# Varying a minibinder against a DinB-like protein

The target, a DinB-like domain-containing protein, offers a surface of helices, loops and short stretches of strand, where nonpolar side chains lie among acidic ones. A 72-residue, three-helix minibinder covers this patch, mainly with its first helix.

Target sequence: METSNADTLLQQFNETIEKWITNLDGYTLAMLCQQPHPGSWSLGQVYVHIIADTTYFVEQMKAALLLDNINSEKEMHEDAKAMFEKNAFPDMLLANPSNDPNLRQPQSKDELSQGLSCIKEEVNKLYTTTDFSTSTGKTEHPGLRFFSALNWLQFAEMHMRHHFRQQKRIDEQLFLHKNETKKR

Starting binder: PELTEEDSVNLAYLYSVAFMFFYKKFVRGGDLNAKEKFEKAYELLEEAKENYKKTGVLDIEAILKEVEEILK

Folding the sequences together gives this model.
């Protein structure tokens, strides 16, 4: 049920969130707020979404760590097992119809950088002050059933990594010359 | 017939989308109808899996459109 070494999953989380943080260097706030189409998210809205959802996943990590054997025998949804084994969300992209296209724009690049950095620091502090690999408590993901703290860590990373395709699509639609400059 | 790995991963993602709809609409937005919509979307996905077991047909794009309509 556990898919991999906990240190490896933390390293993946740190690499993925750091990539989102450092990617901000390539954009001005104006670029971040530009929507490629009416009803489509700007890259800034993608960042706001990632921060909000990852914050929720971190709260679930904390809750599972506190539950001490509560729900320990319960399993994730069988389809979620396939996702965790693959260690990836699908290539399928939703237009995010469940998300409001009027999701707020960021007010600054620093807001986004600080939001992601705070998440990264909090997760690493949790990891060093608790034992993710032996924690047995689980909380319920209503759509995918029961996740341990380590499952939530892996899920958070998969979710952030999934959105790199969206970031690439937005870049190609709006910022082609910027992408060429970044590649050097 | 069993679901392919790809179909299982796609369905897991759709379950996750339905949950995030519930969280955003109910927990943050106060929309009391969001729970019922989540339950309908969840049941749609379960029915699609059961129908696949009988027929071998799983039309992910049609299911996606139905989920999107429920979640509006």
């Amino acid at each position: 049920m556990e898919t991999s070494n906990a240190d490896t999953l933390l390293q993946q989380f740190n690499e993925t969130i750091e990539k989102w943080i450092t990617n901000l260097d390539g954009y001005t706030l104006a670029m971040l707020c530009q929507q490629p189409h009416p009803g489509s998210w700007s890259l800034g809205q993608v960042y706001v979404h990632i921060i909000a959802d990852t914050t929720y996943f971190v709260e679930q990590m904390k809750a599972a760590l506190l539950l001490d054997n509560i729900n320990s025998e319960k399993e994730m949804h069988e389809d979620a097992k396939a996702m965790f084994e693959k260690n990836a969300f699908p290539d399928m992209l939703l237009a995010n119809p469940s998300n409001d296209p009027n999701l707020r724009q960021p007010q600054s690049k620093d807001e986004l950088s600080q939001g992601l950095s705070c998440i990264k620091e909090e997760v690493n502090k949790l990891y060093t002050t608790t034992d993710f690999s032996t924690s047995t408590g689980k909380t319920e993901h209503p759509g995918l059933r029961f996740f341990s703290a380590l499952n939530w860590l892996q899920f958070a990373e998969m979710h952030m990594r999934h959105h790199f395709r969206q970031q690439k699509r937005i870049d190609e639609q709006l910022f082609l010359h910027k992408n060429e400059t970044k590649k050097r | 017939p069993e679901l392919t790995e790809e179909d299982s991963v796609n369905l897991a993602y759709l379950y996750s989308v339905a949950f995030m709809f519930f969280y955003k609409k109910f927990v943050r937005g106060g929309d009391l109808n969001a729970k019922e919509k989540f339950e309908k979307a969840y049941e749609l996905l379960e029915e699609a899996k059961e129908n696949y077991k009988k027929t071998g047909v799983l039309d992910i794009e049609a299911i996606l459109k139905e989920v999107e309509e429920i979640l509006k």

Structures and outcomes alike are computed rather than measured, with each effect drawn from a comparison of predicted interfaces. Every step alters the current lead, the best design so far, and its changes carry forward only if it ranks better.

## Step 1: A12Y

Binder A12, in helix 1, sits against target D79 and M83. What does tyrosine do there?

Prediction: The design ranks far worse. No reliable placement of the binder emerges, but the ring is probably too large for the space alanine occupies.

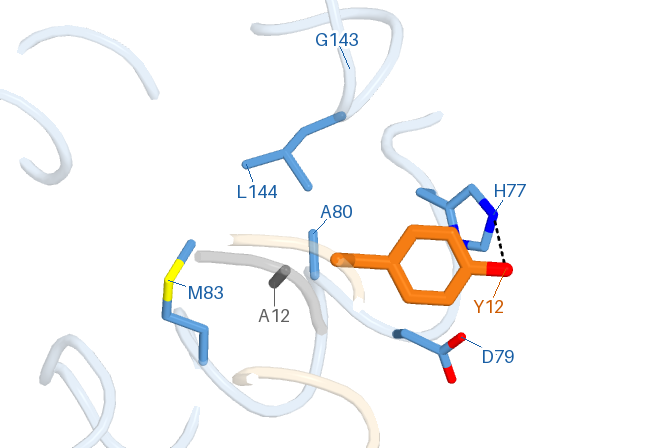
A12Y near target D79 and M83, with the old side chain gray, the new one orange and target residues blue. Throughout, dashed lines are the polar contacts of just the one model drawn; the text follows the consensus of the predictions, so the two can differ.

## Step 2: E46P

In helix 2, binder E46 only grazes target H77. How does proline compare?

Prediction: It destabilizes the complex. P46 has no lasting contact with the target, but there is little to lose. The likelier cause is a disturbed helix, since proline cannot donate a backbone hydrogen bond.

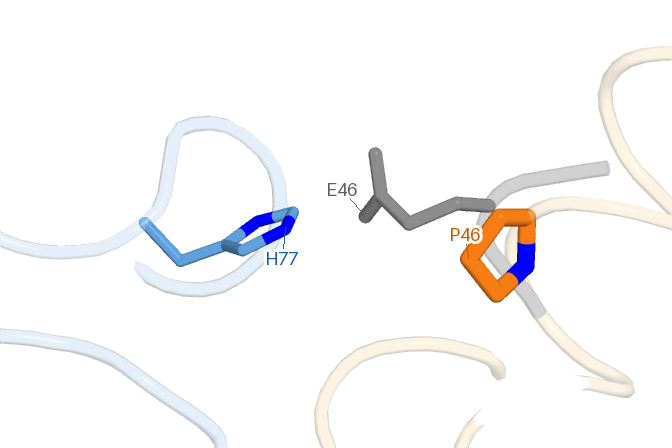
E46P beside target H77.

## Step 3: F19R

Binder F19, in helix 1, rests on target Y56, H141 and P142. What if it becomes arginine?

Prediction: The ranking is far worse, and the binder's position becomes uncertain. A long, charged side chain probably fits poorly among these rings.

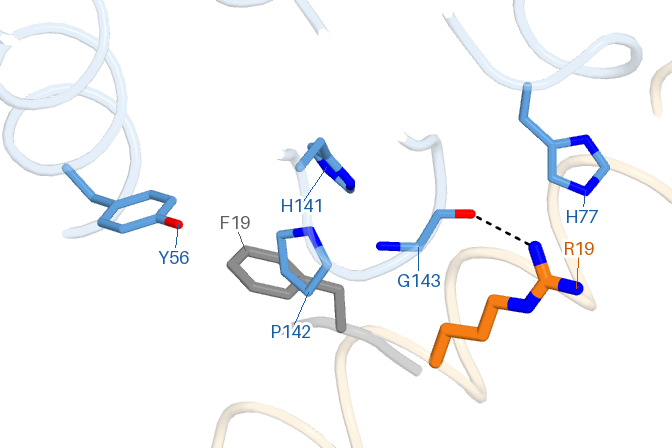
F19R with target Y56, H141 and P142.

## Step 4: A12I

How does isoleucine fare in place of binder A12, against target D79 and M83?

Prediction: This variant ranks worse. I12 keeps both partners and reaches target H77 and L144, but binder V9, Y15 and K49 lose contact with target M83, H77 and E78, respectively. The added bulk seems to push its neighbors off the surface.

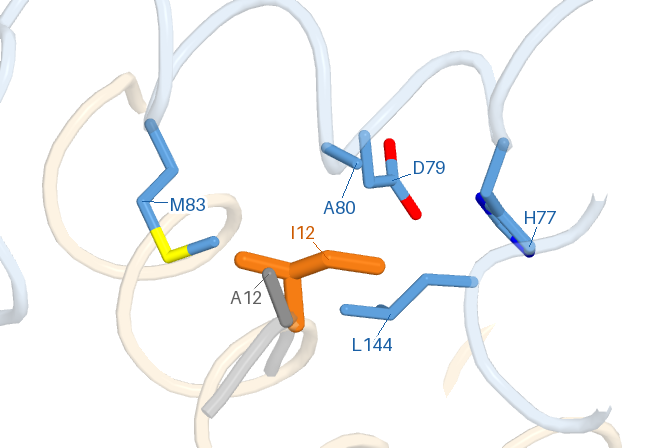
A12I among target H77, D79, M83 and L144.

## Step 5: F19L

What if leucine replaces binder F19 on target Y56, H141 and P142?

Prediction: Leucine destabilizes the complex, leaving no dependable arrangement to explain why. Being nonpolar is apparently not enough at this position.

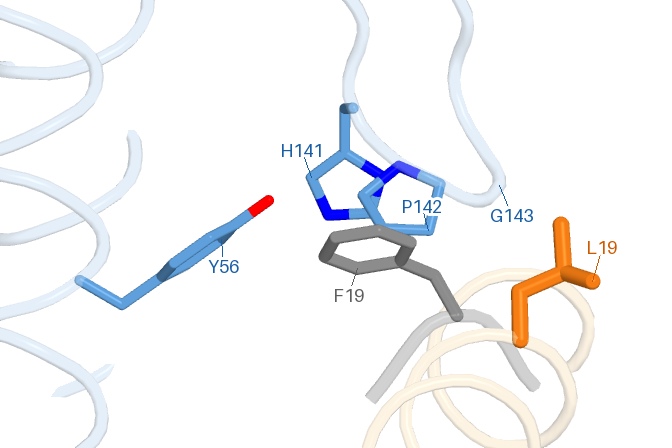
F19L facing target Y56, H141 and P142.

## Step 6: S8Q and Y15F

In helix 1, binder S8 hydrogen-bonds to target D79, while binder Y15 lies on target H77, G143 and L144. What do glutamine and phenylalanine do in their places?

Prediction: The ranking hardly moves. Q8 keeps the hydrogen bond and adds target A82, while F15 retains target H77 and G143 but not L144. The tyrosine hydroxyl looks dispensable.

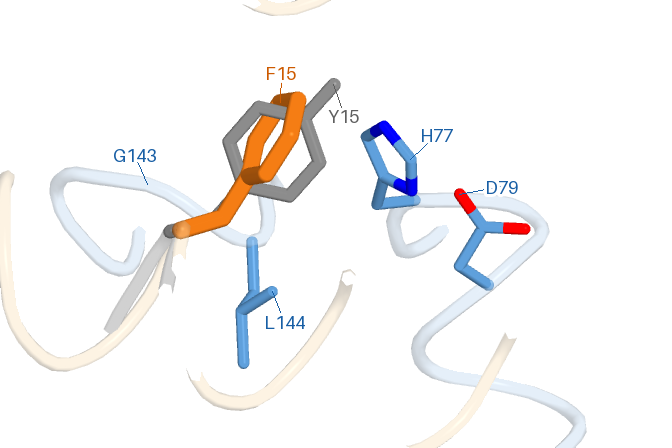
Y15F with target H77, G143 and L144.

## Step 7: Y42F and E68F

Binder Y42, in helix 2, touches target G143, and binder E68, in helix 3, touches target P97. What if both become phenylalanine?

Prediction: Stability is about the same. F42 only brushes target P142 and G143, and F68 stays on target P97, so the more nonpolar pair seems to add no useful packing.

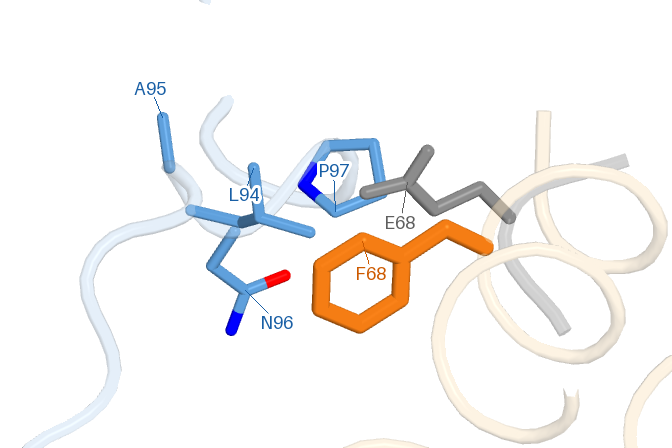
E68F beside the target loop from L94 to P97.

## Step 8: L64A

Binder L64, in helix 3, has no consistent contact with the target. Does trimming it to alanine matter?

Prediction: The design ranks better and becomes the current lead. A64 lightly touches target M92 and L94. Binder Y13 gains a hydrogen bond to target H162, while binder E68 meets target L94 and hydrogen-bonds to the backbone of target A95. The smaller residue may let helix 3 settle against this loop.

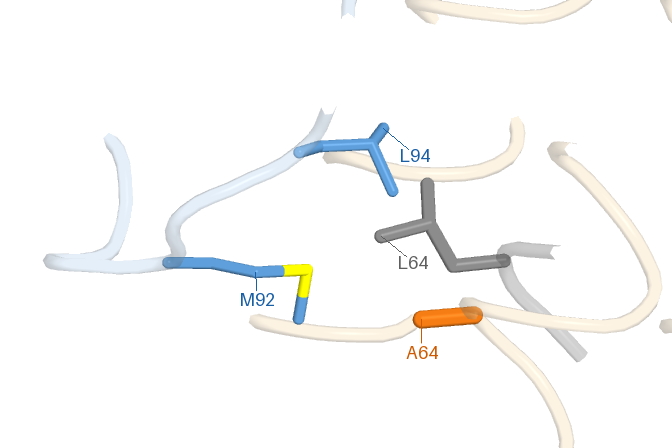
L64A near target M92 and L94.

## Step 9: Y15Q and F38H

Binder Y15 covers target H77, G143 and L144, and binder F38, in helix 2, meets target P142. How do glutamine and histidine compare?

Prediction: Together they strongly destabilize the complex. Q15 loses target H77, and H38 keeps no regular contact. Other contacts shift, with binder K49 trading its salt bridge to target E78 for a hydrogen bond to H77. Lost nonpolar packing is a plausible cause, though neither change can be singled out.

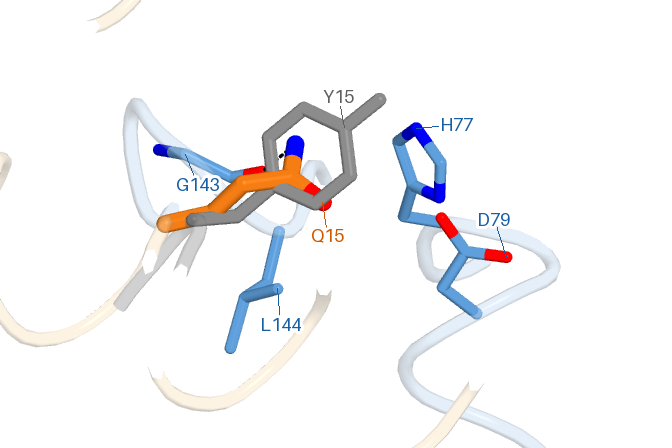
Y15Q with target H77, G143 and L144.

## Step 10: K24T and K25Y

In helix 1, binder K24 hydrogen-bonds to target H49 and forms a salt bridge with D53, while binder K25 skims target P97. What happens with threonine and tyrosine?

Prediction: The pair ranks level with the current lead. T24 gives up both bonds and just reaches target S98. Y25 lies against target S98 and D100 and hydrogen-bonds to the backbone of N99 and D100. Gains may offset losses.

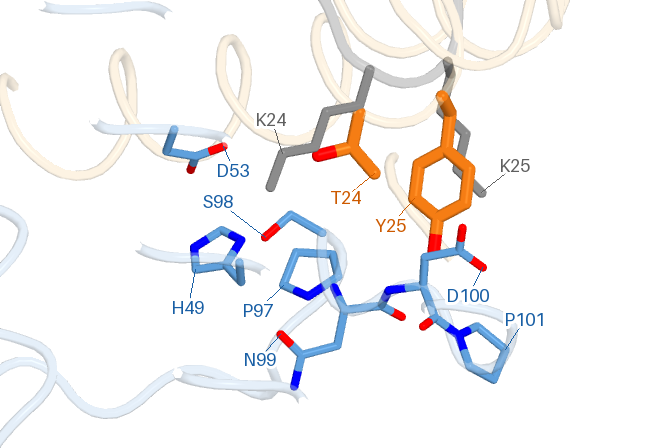
K24T and K25Y with target H49, D53 and P97 to P101.

## Step 11: E5K

Binder E5, early in helix 1, has only glancing contact with target A82 and K86. What does reversing its charge do?

Prediction: Stability is essentially unchanged. K5 forms a salt bridge with target E85, but a charge pair at the rim, probably exposed to water, may be worth little.

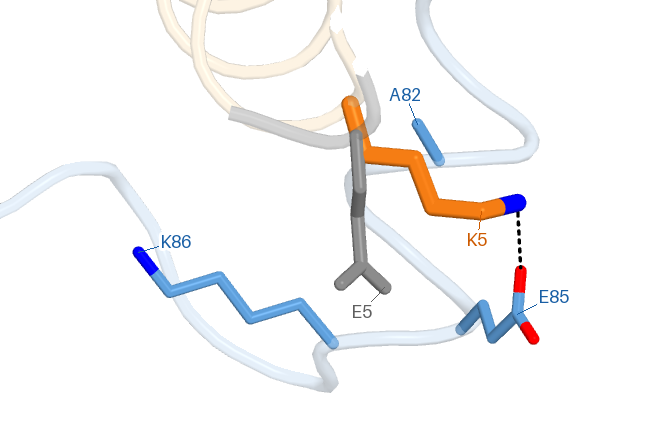
E5K near target A82, E85 and K86.

## Step 12: N10H and F19G

Binder N10, in helix 1, touches target M92, and binder F19 rests on target Y56, H141 and P142. What follows from histidine and glycine?

Prediction: The design ranks far better and takes over as the current lead. H10 contacts target P90 as well as M92, while G19 only skims target P142 and G143. Binder M20 now reaches target H141 and P142, and binder S16 meets target L144, though binder Y15, K24 and F38 lose some contact.

Removing the side chain at position 19 may let helix 1 reseat in a way that leucine and arginine do not allow. Neither change is tested alone, however, so the credit belongs to the pair.

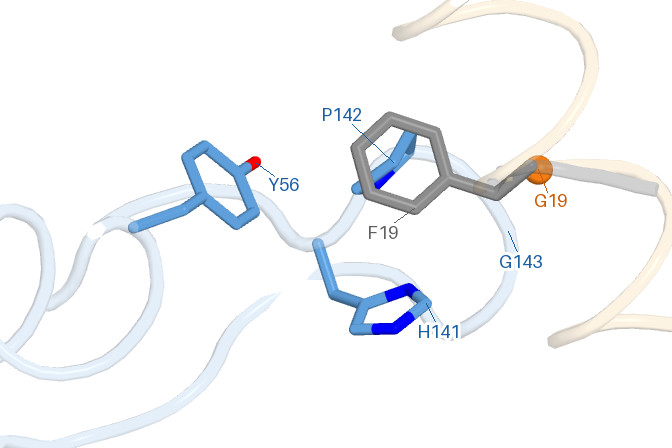
F19G with target Y56, H141, P142 and G143.

## Step 13: H10I and A64I

Binder H10 lies on target P90 and M92, and binder A64 now also rests on M92. What does isoleucine do at both sites?

Prediction: It neither stabilizes nor destabilizes the complex appreciably. Both positions keep their partners, although binder L14 loses target M92. Position 64 apparently tolerates some bulk in this setting.

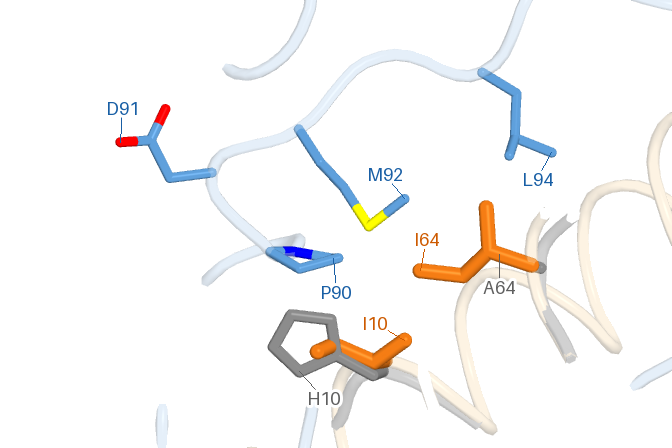
H10I and A64I around target P90, M92 and L94.

## Step 14: S8R

Binder S8 hydrogen-bonds to target D79. How does arginine compare?

Prediction: The two rank about equally. R8 forms a salt bridge with target D79 and touches A82. Serine, glutamine and arginine all seem adequate partners for this acidic residue.

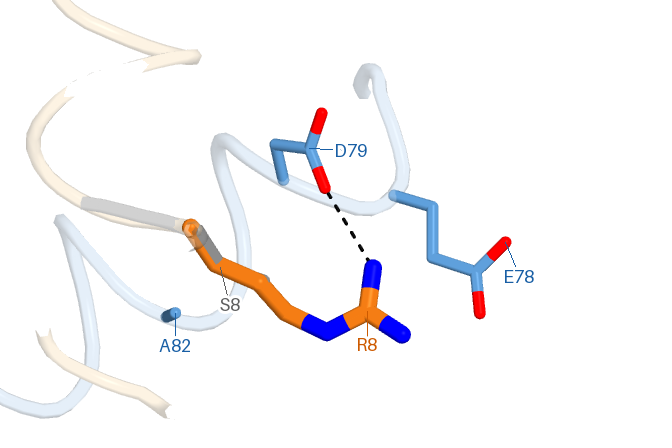
S8R beside target E78, D79 and A82.

## Step 15: H10I

What if only binder H10, on target P90 and M92, becomes isoleucine?

Prediction: The ranking holds steady. I10 keeps both contacts, while binder Y13 and L14 lose target M92 and binder V17 loses target L94. Histidine's polar ring does not appear essential.

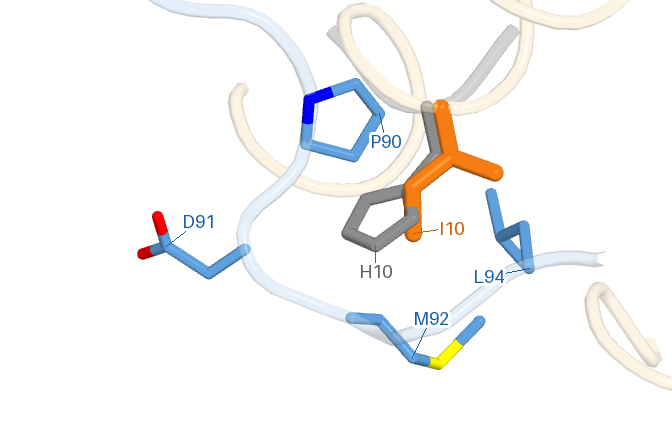
H10I with target P90, M92 and L94.

## What does this target want from a binder?

The best design overall comes from step 12. It carries L64A, N10H and F19G and ranks far better than the start, with a confidently predicted interface.

Final binder: PELTEEDSVHLAYLYSVAGMFFYKKFVRGGDLNAKEKFEKAYELLEEAKENYKKTGVLDIEAIAKEVEEILK

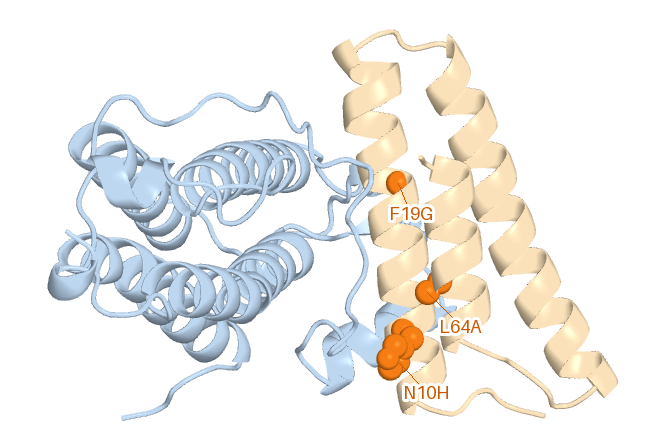
The final complex, with the target pale blue, the binder pale orange and side chains that differ from the start as orange spheres.

The predictions favor a closely seated helix 1 with a largely nonpolar face. Binder V9, H10, Y13, L14, V17 and F21 cover the target loop from F89 to S98, while binder M20 and Y23 meet target Y56 and P142. Helix 3 adds support along the loop through binder A64, E68 and L71.

They also favor polar partners for the target's acidic residues: a hydrogen-bond donor at binder position 8 for target D79, and binder K49 for target E78 and D79. Binder K24 pairs with target D53, though it can be given up when K25Y comes with it.

Within the binder, the preferred residues are alanine at 12, an aromatic ring at 15, alanine over leucine at 64, and glycine at 19 together with histidine or isoleucine at 10. The predictions argue against bulk at 12, arginine or leucine at 19, proline at 46, and polar replacements at 15 and 38 together.